# A minibinder against a Jiangella histidine phosphatase family protein

The target was a histidine phosphatase family protein from Jiangella, or possibly one domain of it. Its site was formed mostly by loops and helices and mixed charged, aromatic and proline side chains. All structures and binding effects here were computed, not measured.

Target sequence: MARTLVLIRHAKAASPGGLPDHERPLAGQGRRDAPVAGRWLRSQGVSPQVAIVSGAVRTRQTYRLLAAELADPPEPVVTDDVYYAGAGDLLELVRALPVEASSAMVVAHNPGIGMLAGALDDGTSQVPAGDRPRGGFPTSSVAVFSVDGDWAAVDPGAARLVAFTVARG

Starting 70-residue binder: MKVLEKKTYKFGNITVELTALETSKGEPKYRIKIRIPEKIKGKEEDGYYLIIIDIVDGKIEVSFYRTDDN

In silico complex, binder last:
């Protein structure tokens, strides 16, 4: 039974200022990019049943904008567990996904989300090398993985990268 | 995760943020986040380096990247 896992780094955030990092909103470019991620996901036939979104303003805004382009977006699970997560923490969140969910999305931050995407990739993908997350996972990166078996059994190297884009609007 | 303690230090334009956390399983986690501006005087846009060290469950995870924005 194949499951779909989507890993997303939030869209471009405003430069650091007097605001706490958690409160930094999307920049104008980020607000243009996030809907593109949603339209792209729809074009890929992706319909997530679960969305886990970091509590930071920029990740919540990213999801709100991309979800508006989806046919049937789920209400997000917003949590600061994702805000503080490194790659290992994110892998544990993936392993804890509901057993009944056949598709899920995580909207998070680098370096954790990019490291997780790199770690999961089993290297068998037909995605062209130029369209892979190489040398980083820039803002608005969207990686779609196919996972065989249960969420609880997901390990590094156990997912096939089906599609990847860096959304720019 | 629950933030137990957070301290921020500035050394010139470098920011070091230390965060002590408790995971949902009750385990301690520590994060060291170092932000180092990559600005060159006279440049219109600034970049920065970000180093994050996470210590949890006896393991250390170190990340480094260069970015104009986070």
């Amino acid at each position: 039974m194949a499951r779909t896992l989507v890993l997303i780094r939030h869209a471009k955030a405003a430069s650091p200022g007097g605001l706490p990092d958690h409160e930094r909103p999307l920049a104008g470019q980020g607000r243009r990019d996030a809907p593109v991620a949603g339209r792209w996901l729809r074009s890929q036939g992706v319909s997530p049943q679960v969305a886990i979104v970091s509590g930071a303003v920029r990740t919540r805004q990213t999801y709100r904008l991309l979800a508006a382009e989806l046919a049937d977006p789920p209400e997000p699970v917003v949590t600061d567990d994702v805000y503080y997560a490194g790659a290992g923490d994110l892998l544990e969140l993936v392993r804890a996904l509901p057993v009944e969910a056949s598709s899920a999305m995580v909207v998070a931050h680098n370096p954790g989300i990019g490291m997780l995407a790199g770690a999961l990739d089993d290297g068998t993908s037909q995605v062209p090398a130029g369209d892979r997350p190489r040398g980083g996972f820039p803002t608005s990166s969207v990686a779609v993985f196919s996972v065989d078996g249960d969420w609880a059994a997901v390990d590094p190297g156990a997912a096939r990268l089906v599609a990847f884009t860096v959304a720019r609007g | 995760m629950k933030v137990l303690e957070k301290k921020t230090y500035k050394f010139g334009n470098i920011t070091v943020e230390l965060t002590a956390l408790e995971t949902s399983k009750g385990e301690p986690k520590y994060r060291i986040k170092i932000r180092i501006p990559e600005k060159i005087k006279g440049k219109e846009e600034d970049g920065y380096y970000l180093i994050i060290i996470d210590i949890v469950d006896g393991k250390i995870e170190v990340s480094f990247y260069r970015t104009d924005d986070n």

Initially, binder V3, L21 and R31 lay against target Y84, while binder I52, S63 and Y65 covered target P111. Binder K29 and K33 formed salt bridges with target D89 and D21, respectively. Every edit below was made to the binder.

## Trial 1: Y48F + I52V + N70D

Y48F + I52V + N70D increased predicted affinity relative to the starting design and was carried forward. At the binder's C-terminus, D70 kept the backbone hydrogen bond to target R24 and added a salt bridge with target R9. That charge pairing plausibly helped, though it was not tested alone. Binder V52 still touched target P111, and position 48 remained without steady contact.

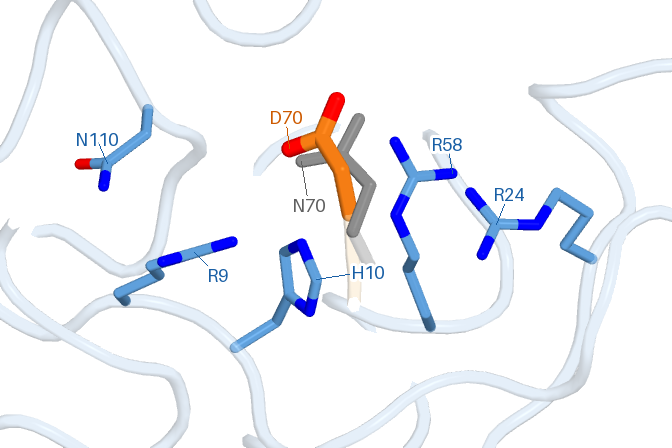
N70D near target R9, R24 and R58, with the old side chain gray, the new one orange and target residues blue. Throughout, dashed lines are the polar contacts of just the one model drawn; the text follows the consensus of the predictions, so the two can differ.

## Trial 2: L21M + K29M + E61D + D70Y

Predicted binding after L21M + K29M + E61D + D70Y was far worse than that of the best design so far. No reliable pose emerged. Methionine and tyrosine lacked the charges that had paired binder K29 with target D89 and binder D70 with target R9, a possible cause.

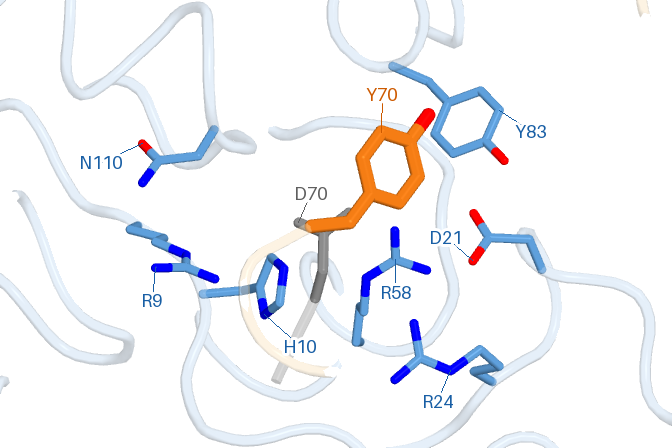
D70Y near target R9, H10, R24 and R58.

## Trial 3: K29R + R31F + D57K + E61T

K29R + R31F + D57K + E61T gave what was likely a far poorer binder, which could not be placed with confidence. Phenylalanine could not reproduce binder R31's hydrogen bonds to the backbone of target Y84 and A85. Threonine was probably too short for binder E61's bonds to target A87 and G88.

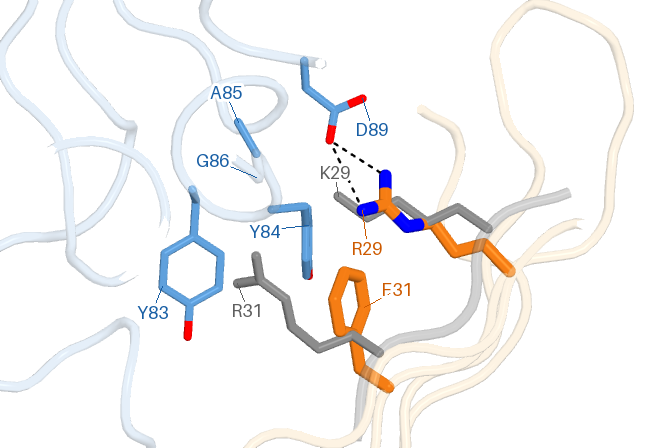
K29R and R31F near target Y84, A85 and D89.

## Trial 4: S24N + K29R + P37Q + D46S

S24N + K29R + P37Q + D46S greatly increased predicted affinity, and this became the best design so far. In a binder loop, N24 gained a hydrogen bond to target D81. On the third strand, R29 kept lysine's links to target D89 and the Y84 backbone. Binder Q37 only grazed the target, and S46 made no steady contact.

The pose also shifted, bringing binder E17 against target D21 and binder T19 against target Y84, so no single edit could be credited.

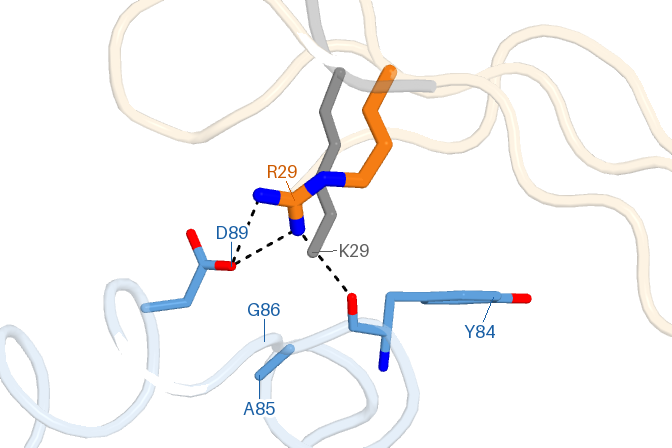
K29R near target Y84 and D89.

## Trial 5: N24I + F48R + D70G

Modelled binding after N24I + F48R + D70G was far worse than that of the best design so far. The binder shifted, and I24 met target D89, E92 and L93 instead of bonding to D81. Binder F48 had rested on target P16 and R24, but its replacement put positive charge beside that arginine. Binder G70 lost the links to target H10, R24 and R58.

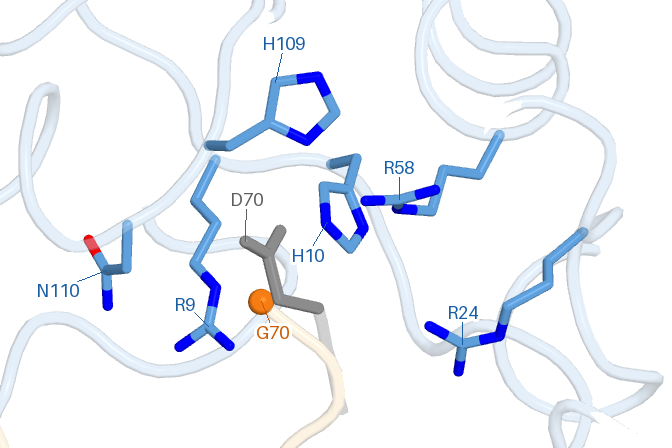
D70G near target H10, R24 and R58.

## Trial 6: L21A + R35M + D69V + D70G

L21A + R35M + D69V + D70G was predicted to make a far poorer binder, with no dependable pose. The binder's tail lost the carboxylates that had paired with target K12 and R58. Alanine also offered target Y84 less surface than leucine, and methionine could not replace binder R35's hydrogen bond to the target L19 backbone.

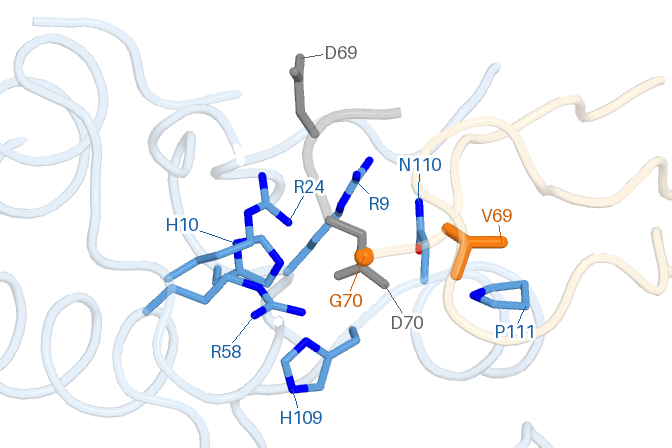
D70G and D69V near target R9, R24 and R58.

## Trial 7: E17A + R29H + D70E

E17A + R29H + D70E sharply decreased predicted affinity and left the pose uncertain. Alanine removed the binder side chain bonded to target D21's backbone, and the shorter, mostly neutral histidine was a doubtful partner for target D89. Retaining negative charge at binder position 70 did not rescue the combination.

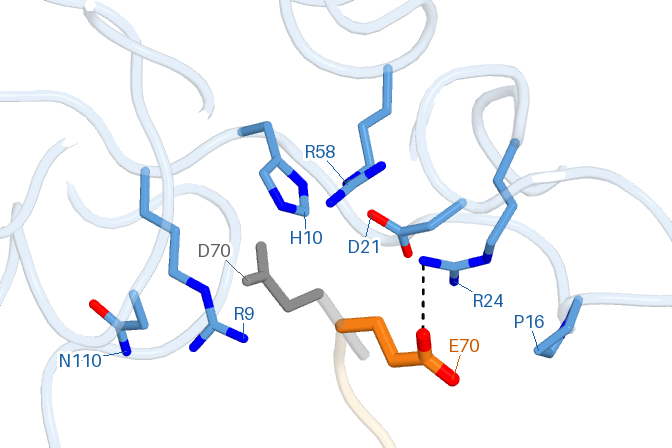
D70E near target R9, H10, R24 and R58.

## Trial 8: R29E + R31G + R35Q + D69N

Computed binding after R29E + R31G + R35Q + D69N was far worse than that of the best design so far. No convincing complex formed. The edits stripped arginines from the binder's third strand, which had faced target D89, Y84 and D21, and neutralized the partner of target K12. Charge complementarity probably suffered.

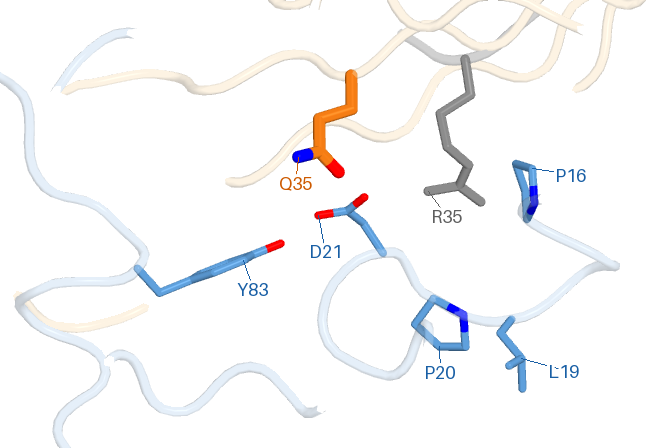
R35Q laid onto the earlier design's pose, near target P16, L19 and D21.

## Trial 9: E17R + R35M + F48T

E17R + R35M + F48T likely made a far poorer binder, and its placement was unresolved. All the replaced residues had met the target stretch from P16 to R24. Losing the hydrogen bonds of binder E17 and R35, along with F48's ring, may have loosened that edge.

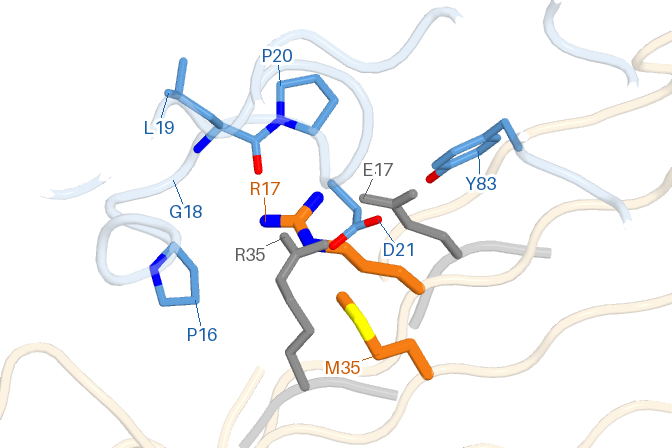
E17R and R35M laid onto the earlier design's pose, near target P16, L19 and D21.

## Trial 10: M1V + K10R + F48Y

M1V + K10R + F48Y decreased predicted affinity relative to the best design so far. At the binder's N-terminus, the shorter valine still met target D81 and Y84 but no longer reached D89. Binder Y48 left target P16 and R24, and binder R35 lost its bond to target L19. Binder R10, like the lysine before it, merely brushed target G18.

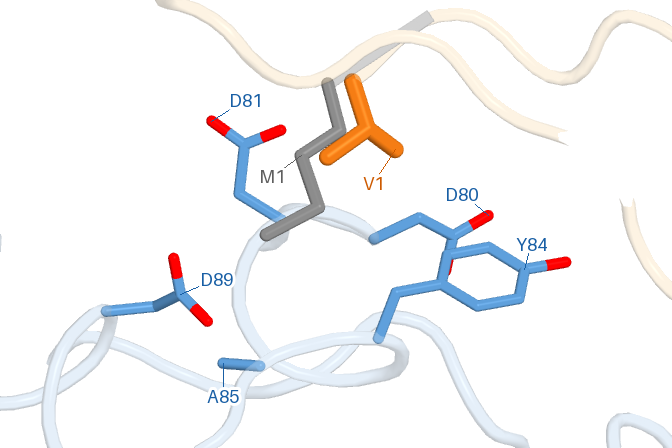
M1V near target D81, Y84 and D89.

## Trial 11: K10R + E17D + R29E + K33L

Predicted binding after K10R + E17D + R29E + K33L was worse than that of the best design so far. Binder D17 scarcely reached target D21, L33 gave up the salt bridge to it, and E29 lost target Y84 and D89. In a shifted pose, binder R31 paired with target D89, binder R35 with target D21, and binder R10 bonded to target G18. These substitutes may have limited the loss.

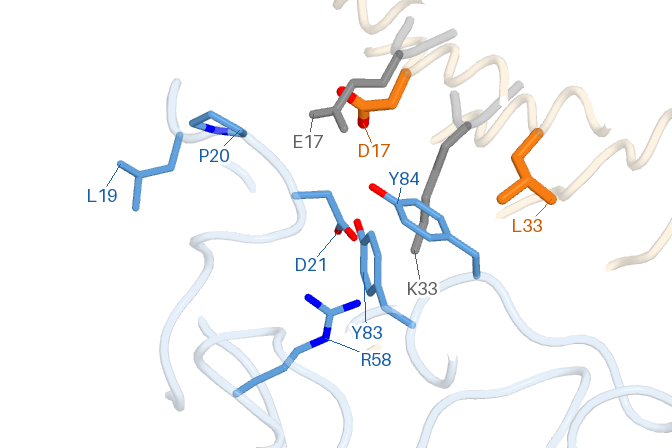
E17D and K33L near target D21, R58 and Y84.

## Trial 12: T19M + K33M + Y65L + D70Y

T19M + K33M + Y65L + D70Y was expected to give a far poorer binder, and no trustworthy pose was found. The edits removed the charges paired with target D21 and R58, as well as the binder ring covering target P111 and M115. Nonpolar surface apparently could not compensate.

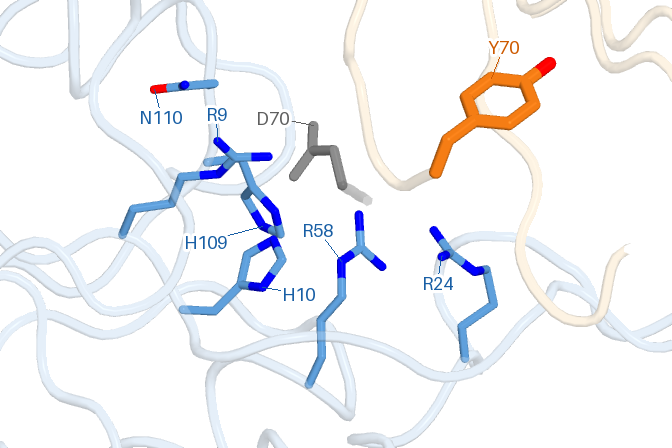
D70Y laid onto the earlier design's pose, near target H10, R24 and R58.

## Trial 13: R29K + R31I + L50A

R29K + R31I + L50A greatly decreased predicted affinity. Binder K29 preserved arginine's contacts, and I31 still lay against target Y84. However, A50 on the fourth strand no longer reached target P111, and binder E17 came away from target D21. Lost packing could have contributed.

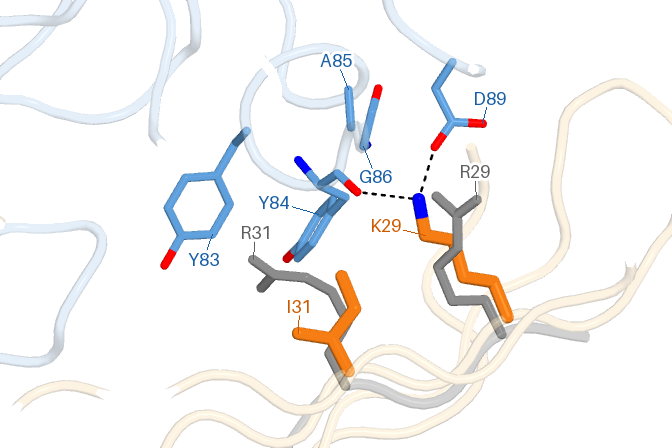
R29K and R31I near target Y84 and D89.

## Trial 14: N24K + Q37K + D54K

Modelled binding after N24K + Q37K + D54K was far worse than that of the best design so far. Binder K24 formed a salt bridge with target D81, while the other new lysines found no steady partner. Binder M1 lost its packing against target D81 and D89, and E17 its bond to target D21, which perhaps outweighed the new pairing.

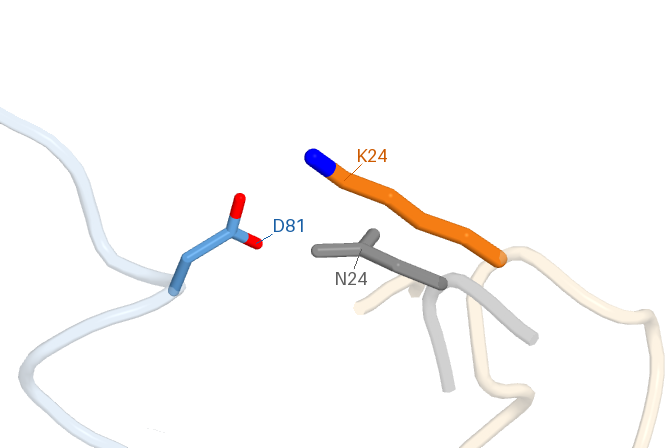
N24K beside target D81.

## Trial 15: N24K + Q37K + D54K + D70N

N24K + Q37K + D54K + D70N likely made a far poorer binder than the best design so far. Binder N70 hydrogen-bonded to target R24, R58 and N110 but could not form a salt bridge. Binder K37 reached the target P16 backbone, while K24 lost target D81. Because the lysines had already fared badly without it, D70N's own cost was unclear.

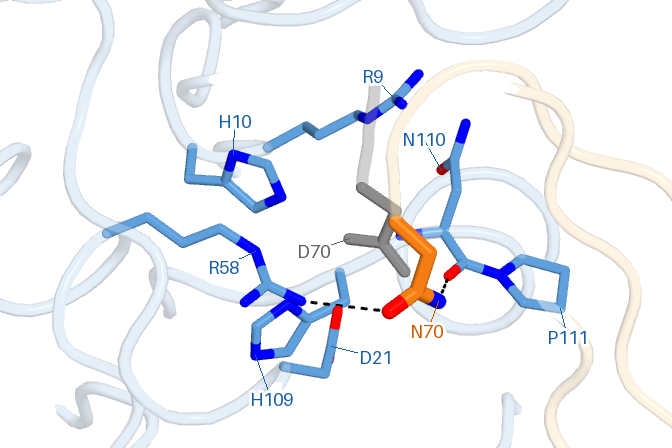
D70N near target H10, R58 and N110.

## Trial 16: T8F + T15I + T67I

T8F + T15I + T67I increased predicted affinity and was carried forward. On the binder's first strand, F8 gained contact with target P20. On the fifth, I67 settled against target N110 and P111, which threonine had only skimmed. Binder I15 lightly touched target G18. Proline rings suit aromatic and aliphatic partners, so the added packing probably helped.

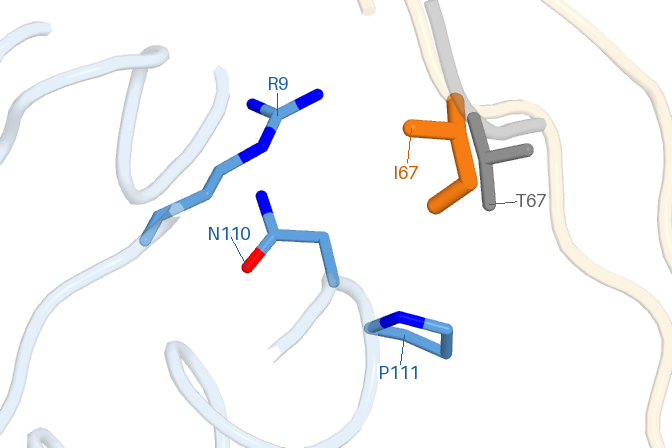
T67I near target R9, N110 and P111.

## Trial 17: R29K + L50F + I67V

Predicted binding after R29K + L50F + I67V was far worse than that of the best design so far. Binder F50 still met target P111, but the smaller V67 retained only target N110. This time binder K29 made no steady contact, and R31 took over target D89 while losing its packing on target Y84. Both changes may have mattered.

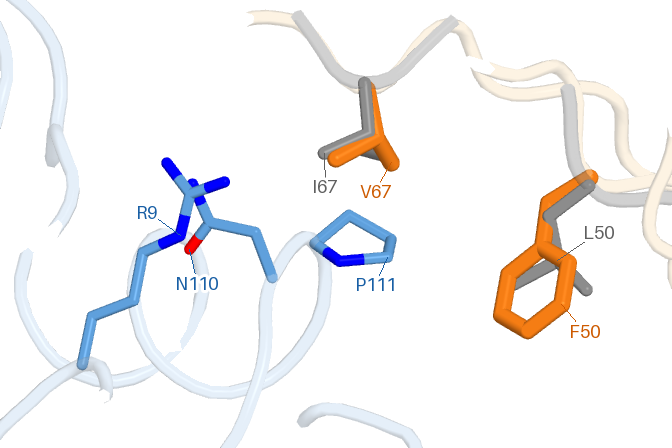
I67V and L50F near target R9, N110 and P111.

## The final design

The best design overall came from trial 16 and combined the edits of trials 1, 4 and 16. It had a confidently modelled interface and was predicted to bind far better than the start.

Final sequence: MKVLEKKFYKFGNIIVELTALETNKGEPRYRIKIRIQEKIKGKEESGFYLIVIDIVDGKIEVSFYRIDDD

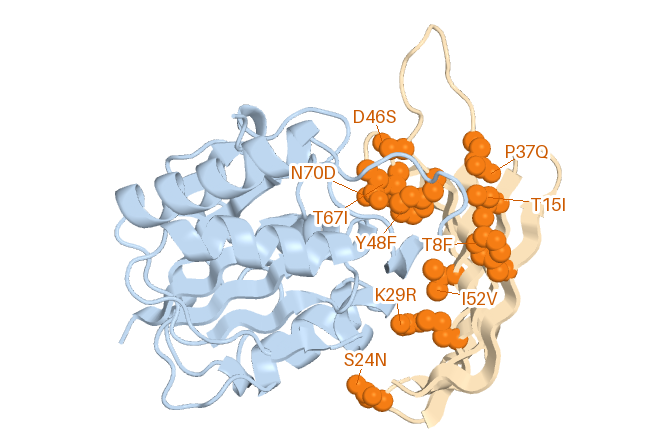
The final complex, with the target pale blue, the binder pale orange and side chains differing from the start as orange spheres.

## What the target wanted

The predictions favored matching charges region by region, although grouped edits left individual contributions uncertain. Aspartates at binder positions 69 and 70 suited target K12 and the cluster of R9, R24 and R58. Binder R29 supplied positive charge for target D89, as K33 and R35 did for target D21. Binder E17 and N24 provided hydrogen bonds to the target D21 backbone and D81, respectively.

The modelled interface also favored close packing: binder M1, V3, T19, L21 and R31 around target Y84, an aromatic F8 on target P20, and bulky L50, Y65 and I67 over target P111.

The predictions argued against combinations that neutralized the binder's acidic tail, removed positive charge from its third strand, shrank its packing side chains, or added lysines without steady partners.